The target was ThiS, a small bacterial sulfur carrier protein of thiamine biosynthesis. Its binding site spanned several strands with their neighbouring loops and helices.

Target sequence: MRVNGKEVALSKNQKLVDFLEINQYDIRKIAIECNGEILPKSTYQEVILNNEDRLEIVRFVGGG

Starting minibinder, 81 residues: SALQEFVRSLYSEAGLRKHAKEISRRIGIKDEAGAEETIREVADANPLKGPVSEDEAEIILAKLVFALARKFNLPLASPNQ

The two are predicted to dock like this:
């Protein structure tokens, strides 16, 4: 899988929320684009990552 | 909500300019005009049809954040950050 242009190894059946927690992302302070589409935060709990997925993750700085 | 108000204010000239100034200061760019142009492009691509829902506001904010990151080559979050 690619995250921000870098290859990342996945665990089998990797849940998105577990991936974000392990890598210390604060879900309230990021936005995710998956395969070219904005991923609504309401869907995060149901997303399973695939090795073919392409994620872009950006972090807000000083967000309110 | 605050997010809904923030997103709605992107659609007025006064709000757009205020946010372009604040965004350029917070992310450390010296290009308020570029930030303003980016906000305008996102707003024009996503016209409001009525009151902004929380979900719609979230999507528009995310589009703005990505547009800014791409325009100004801002560092993206990485797995070990």
């Amino acid at each position: 899988m690619r995250v921000n242009g870098k290859e990342v190894a996945l665990s089998k059946n990797q849940k998105l929320v577990d991936f974000l927690e392990i890598n210390q992302y604060d879900i309230r302070k990021i936005a995710i684009e998956c395969n070219g589409e904005i991923l609504p935060k309401s869907t995060y709990q149901e997303v399973i990552l695939n090795n073919e997925d392409r994620l872009e993750i950006v972090r807000f700085v000083g967000g309110g | 909500s605050a997010l809904q108000e923030f997103v709605r204010s992107l659609y007025s000239e006064a709000g757009l300019r205020k946010h372009a100034k604040e965004i350029s200061r917070r992310i450390g760019i010296k290009d308020e005009a570029g930030a303003e142009e980016t906000i305008r492009e996102v707003a024009d691509a996503n016209p409001l049809k009525g009151p902004v829902s929380e979900d719609e506001a979230e999507i528009i904010l995310a589009k703005l954040v990505f547009a800014l990151a791409r325009k100004f080559n801002l560092p993206l979050a990485s797995p070990n950050q």

All structures and effects on binding were computed, not measured. Initially, binder helix 4 laid L61, V65 and F66 on the target, flanked by salt bridges from E58 and R70, and the following loop met a target strand. Each step made replacements in the best binder so far, termed the reference.

Following R70N and A77H in step 1, the target was predicted to be bound far worse than by the reference, the starting design. R70 had paired with target E33, while A77 had nestled against target Y25, I57 and R59. A lost salt bridge or crowding by histidine could have been responsible, but the variant could not be placed reliably.

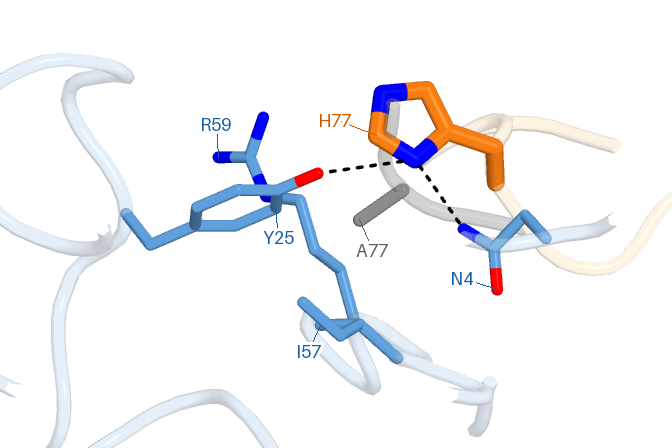
A77H near target N4, Y25, I57 and R59, with the old side chain gray, the new one orange and target residues blue. Each close-up shows one of several predicted models, with close polar atoms joined by dashes; a bond that most other predictions lack is treated as absent in the text.

In step 2, the binder bearing F66M and A77R was expected to stick far less well than the reference. F66 had covered target A31, I32, E33, I38, E56 and V58. Methionine lacks that broad ring, and arginine may have overfilled the alanine site, although the new geometry was uncertain.

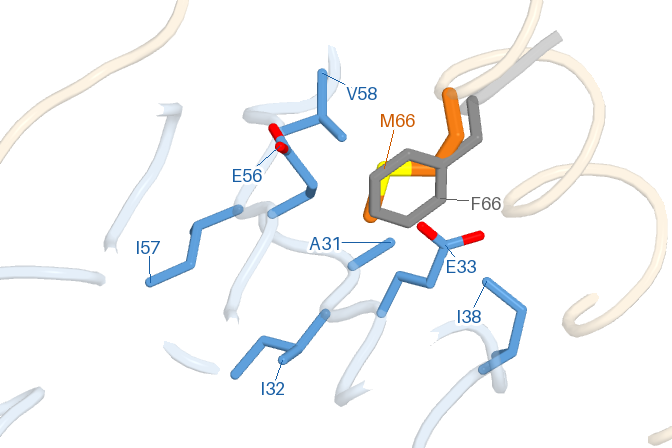
F66M near target A31, I32, E33 and I38.

Upon F66M and S78L in step 3, the complex was predicted to form less readily. S78 had hydrogen-bonded to target Y25 through its backbone, which leucine could also do. Loss of the ring seemed the likelier cause, with no dependable structure to confirm it.

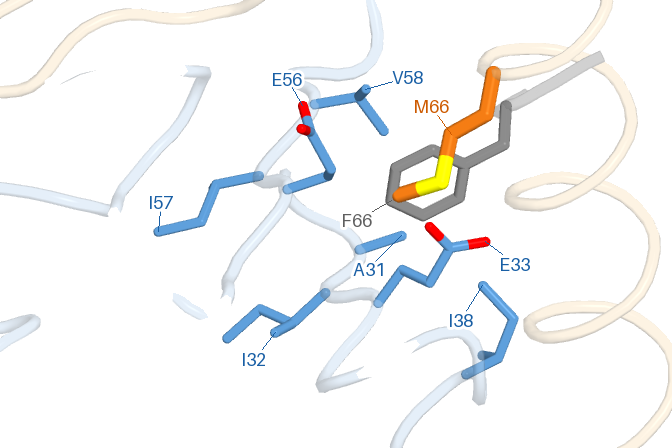
F66M near target I38, E56 and V58.

The binder with R26S and E58L, step 4, greatly underperformed the reference in the prediction and had no well-defined placement. R26 had only grazed target V61, whereas E58 had formed a salt bridge and hydrogen bond with target K41. A leucine side chain can supply neither, which plausibly contributed.

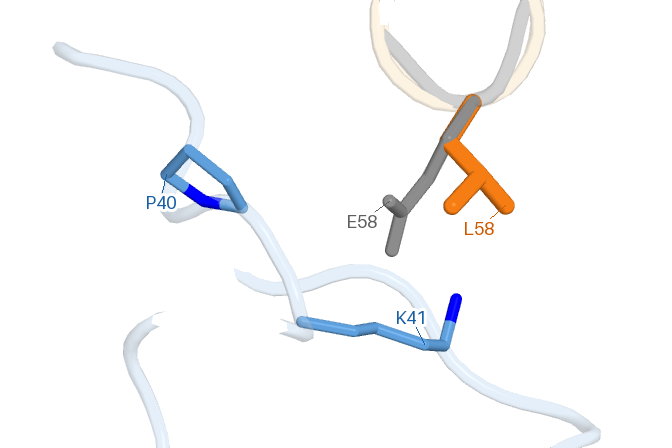
E58L, laid onto the earlier design's pose, near target P40 and K41.

Following E58Y and F66M in step 5, modelled binding was weaker than with the reference. The charge facing target K41 and the ring covering the target strands were removed together. Either loss could have mattered, and the new contacts remained unresolved.

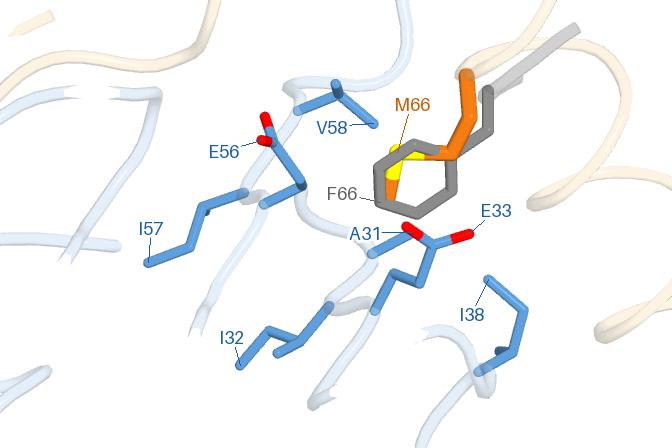
F66M near target A31, E33 and V58.

In step 6, the binder bearing F66K and L76K was predicted to adhere far worse than the reference. Both original side chains had touched target V58, and L76 also target N4. No trustworthy arrangement emerged, but burying a lysine charge in place of the ring was probably costly.

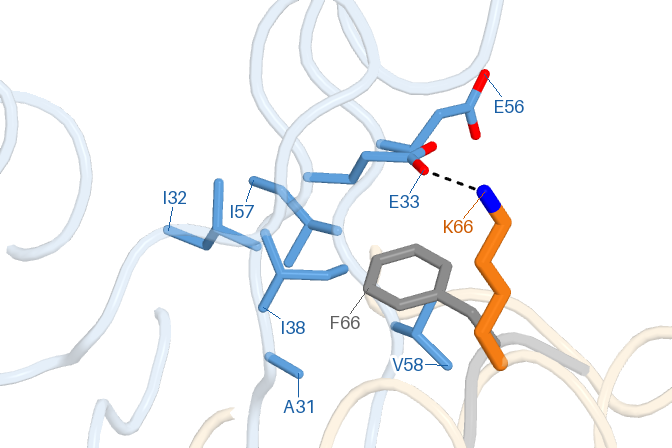
F66K near target E33, I38, E56 and V58.

Upon V65S and L76R in step 7, the complex was computed to form far more readily, and this variant became the reference. V65 had rested on target V58 and F60; S65 instead touched target V61 and hydrogen-bonded to its backbone. R76 kept the contact with target N4 and exchanged packing against V58 for a salt bridge to E56. Binder L3, L64 and A69 also gained contacts with target G62, V61 and V58, respectively. Both polar side chains thus found partners, though their contributions could not be separated.

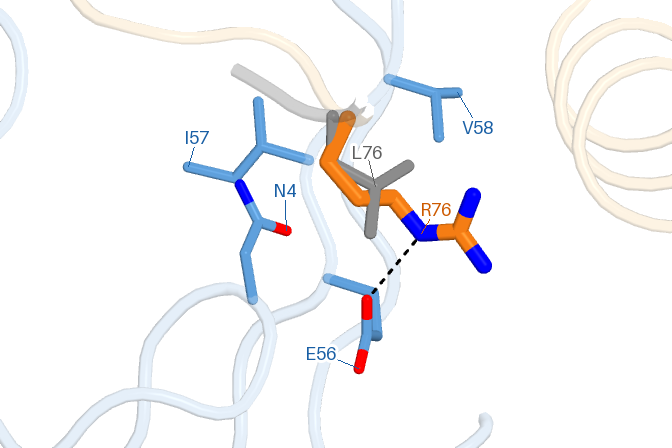
L76R near target N4, E56 and V58.

The binder with E58D and L64I, step 8, was predicted to outbind the reference, and both replacements were carried forward. E58 had by then merely touched target K41. The shorter aspartate restored the salt bridge and hydrogen bond and also met target P40, suggesting a better-placed carboxylate. I64 retained the contact with target V61. Elsewhere, binder I23, I27 and D55 newly reached target V61, R59 and S42, respectively.

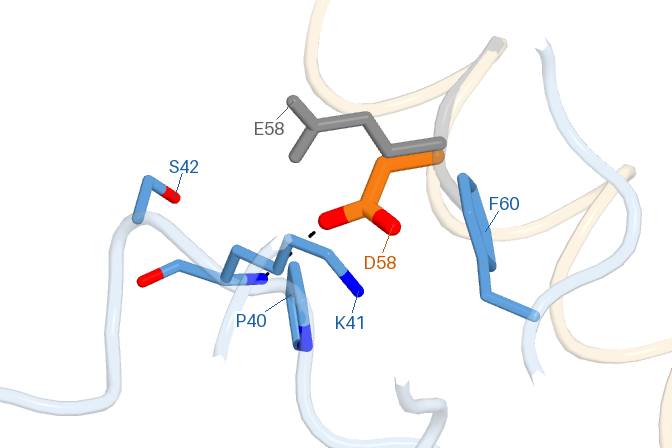
E58D near target P40, K41 and S42.

Following S65V and A77V in step 9, the target was expected to be bound far worse than by the reference. V65 returned to target V58 and F60 and lost the hydrogen bond to V61, while binder L3 and F6 parted from target G62. V77 kept the backbone bonds to target N4 and I57, so the missing hydroxyl appeared the likelier cause.

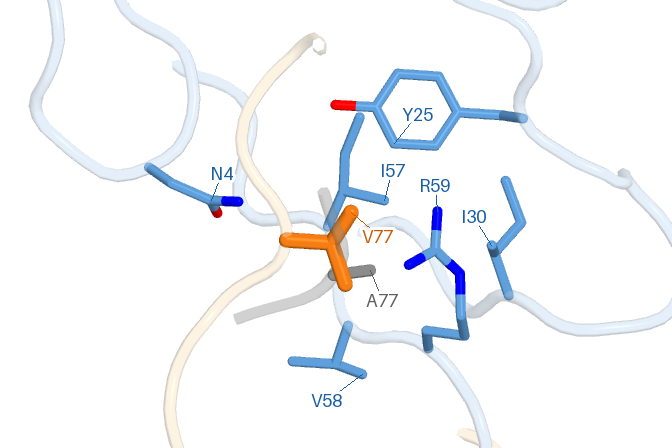
A77V near target N4, Y25, I57 and R59.

In step 10, the binder bearing I23R and I64R held the target far less well than the reference in the prediction. Both isoleucines had lain against target V61. R23 still did, and R64 hydrogen-bonded to its backbone, but binder L3 and L61 lost target G62, and binder I27 lost target R59. Long, charged side chains presumably disturbed this nonpolar cluster.

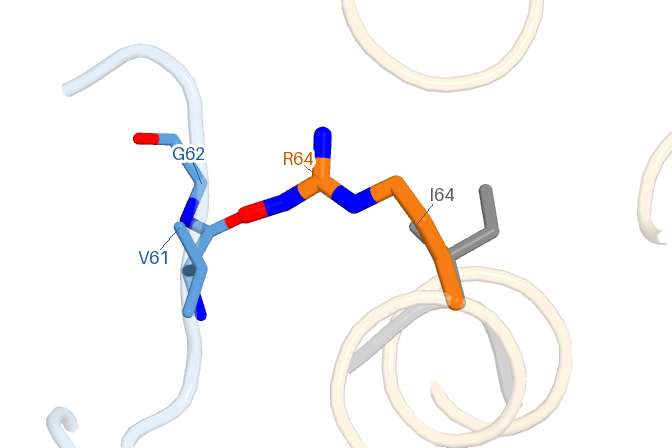
I64R near target V61 and G62.

Upon L61Y and F66E in step 11, the complex was predicted to form far less readily. L61 had contacted target F60 and G62, where tyrosine may have been too bulky. Glutamate in place of F66 risked repulsion from target E33 and E56. Without a reliable placement, both explanations remained tentative.

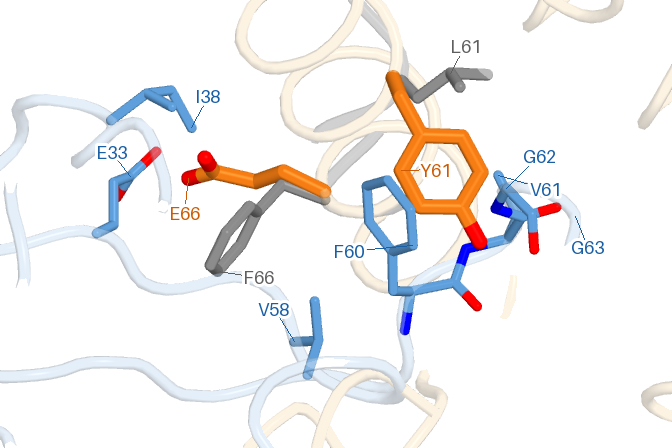
F66E and L61Y, laid onto the earlier design's pose, near target E33, I38, F60 and G62.

The binder with F6M and I27M, step 12, surpassed the reference in computed binding and succeeded it. M6 preserved the contact with target G62, while M27 kept target R59 and added V61. Binder L61 shifted from target G62 to V61, and binder S65 lost its packing there but kept its hydrogen bond. Flexible methionine may have fitted better around this target segment.

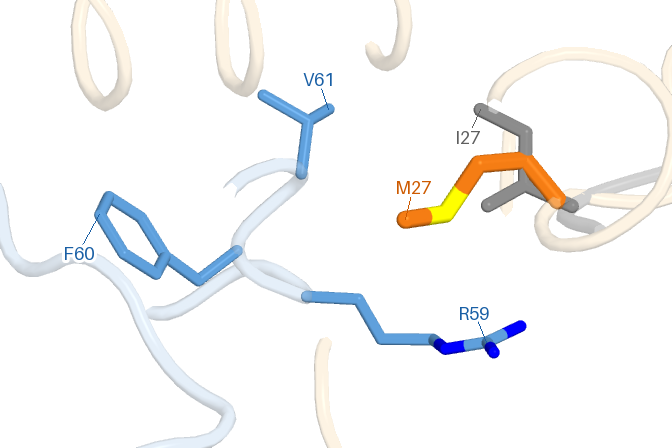
I27M near target R59, F60 and V61.

Following F66I and N80Q in step 13, predicted binding was about equal to that of the reference, which was retained. I66 lost target A31 and I32 but kept E33, E56 and V58. Q80 lay against target Q24, where N80 had formed a backbone hydrogen bond. New contacts from binder R70 and R76 to target E56 may have offset the smaller hydrophobic surface.

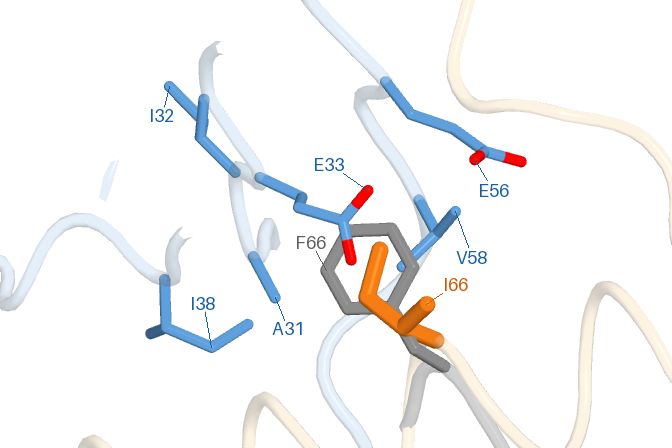
F66I near target A31, I32, E33, E56 and V58.

In step 14, the binder bearing S65W and R76H was expected to stick far worse than the reference. W65 touched target F60 instead of hydrogen-bonding to V61, and H76 kept target N4 but lost the E56 salt bridge. Binder L3 and M6 also left target G62, suggesting that the bulky indole displaced the target's tail.

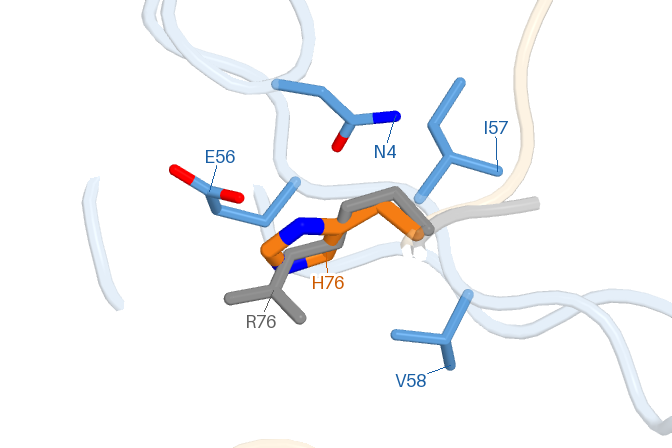
R76H near target N4 and E56.

Upon R76H and P79E in step 15, the modelled complex formed about as readily, leaving the reference unchanged. H76 again lacked the bridge to target E56, and E79 kept target N23 while losing Y25. That bridge therefore seemed dispensable, implicating tryptophan in the preceding result.

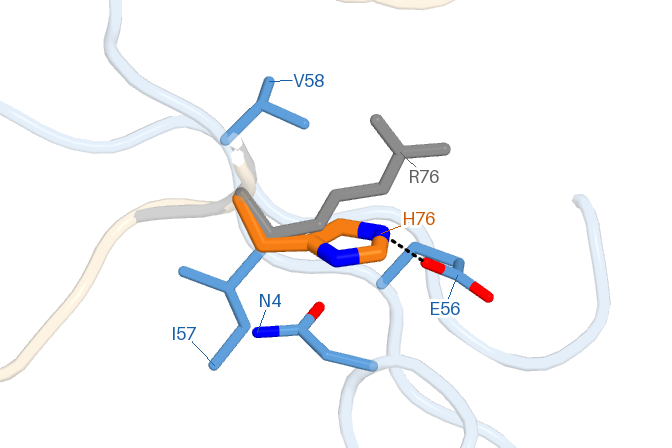
R76H near target N4, E56, I57 and V58.

The binder with D55E and P79A, step 16, roughly matched the reference in predicted binding and was not adopted. E55 preserved the hydrogen bond to target S42 and added contact with P40. A79 touched target Q24 rather than N23 and Y25. Both peripheral positions appeared tolerant.

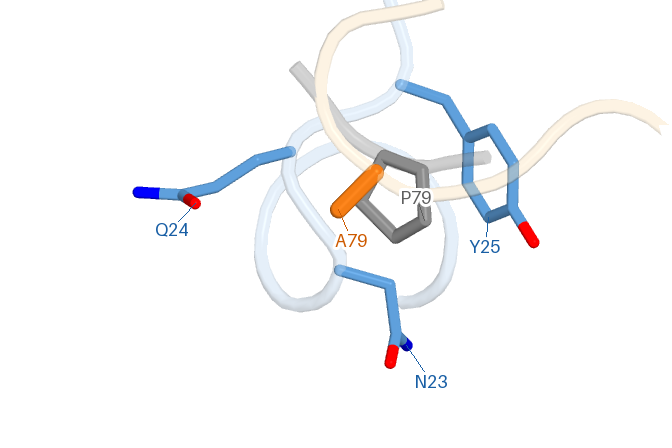
P79A near target N23, Q24 and Y25.

Following N73G and A77V in step 17, the target was predicted to be bound about as well as by the reference, which stood. Neither N73 nor G73 contacted the target consistently. V77 maintained the backbone pairing with target I57 and added backbone hydrogen bonds to N4 and Y25. Its tolerance here pointed to S65V as the liability in step 9.

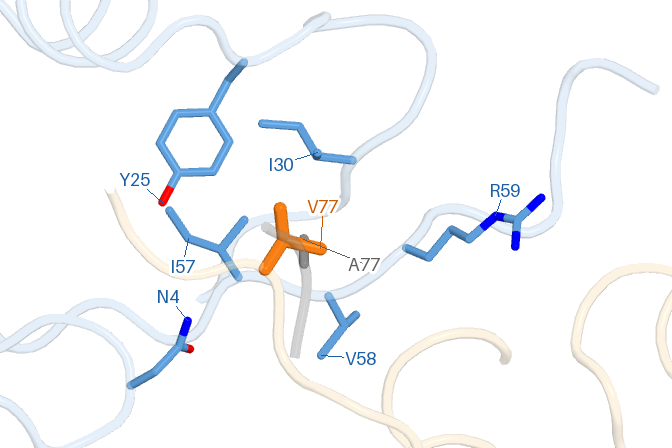
A77V near target N4, Y25, I57 and V58.

In step 18, the binder bearing M6L and D58Q was computed to stick about as well as the reference and did not displace it. L6 only brushed target G62, and Q58 still touched target K41 but lost its hydrogen bond there and the P40 contact. The contacts did not explain why these losses were tolerated.

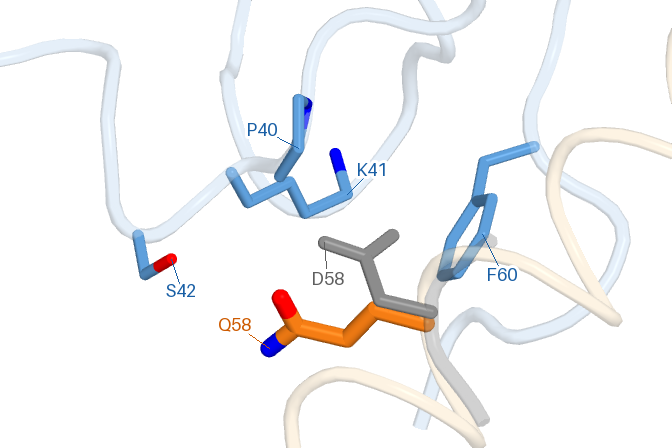
D58Q near target P40, K41 and S42.

The best design overall came from step 12. It carried F6M, I27M, E58D, L64I, V65S and L76R, and was predicted to bind far better than the start.

Final sequence: SALQEMVRSLYSEAGLRKHAKEISRRMGIKDEAGAEETIREVADANPLKGPVSEDEADIILAKISFALARKFNLPRASPNQ

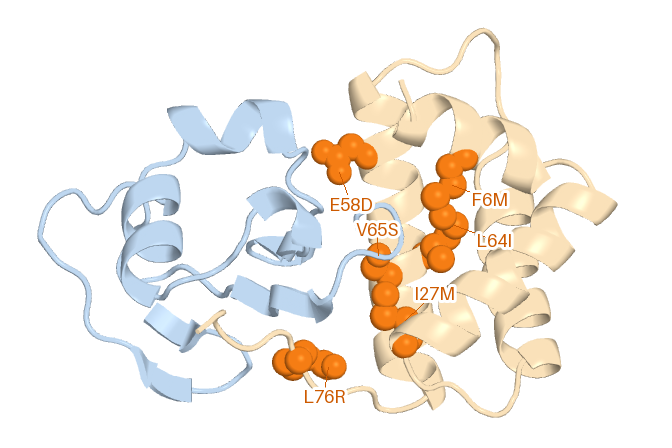
The final complex, with the target pale blue, the binder pale orange and side chains differing from the start as orange spheres.

The predictions favored a binder that engaged both the target's strands and its tail around V61. At the tail, this meant a small hydrogen-bonding serine at binder position 65, supported by nonpolar side chains at 3, 6, 23, 27, 61 and 64. On the strands, it meant phenylalanine or isoleucine at binder position 66, and alanine or valine at 77 with its backbone paired to target I57. Binder D58 suited target K41 and binder R76 suited target E56, although glutamine and histidine, respectively, were tolerated. Because replacements came in pairs, individual liabilities remained inferences. The predictions nevertheless argued against variants with valine or tryptophan at binder position 65, methionine or a charge at 66, histidine or arginine at 77, leucine or tyrosine at 58, or arginines at 23 and 64.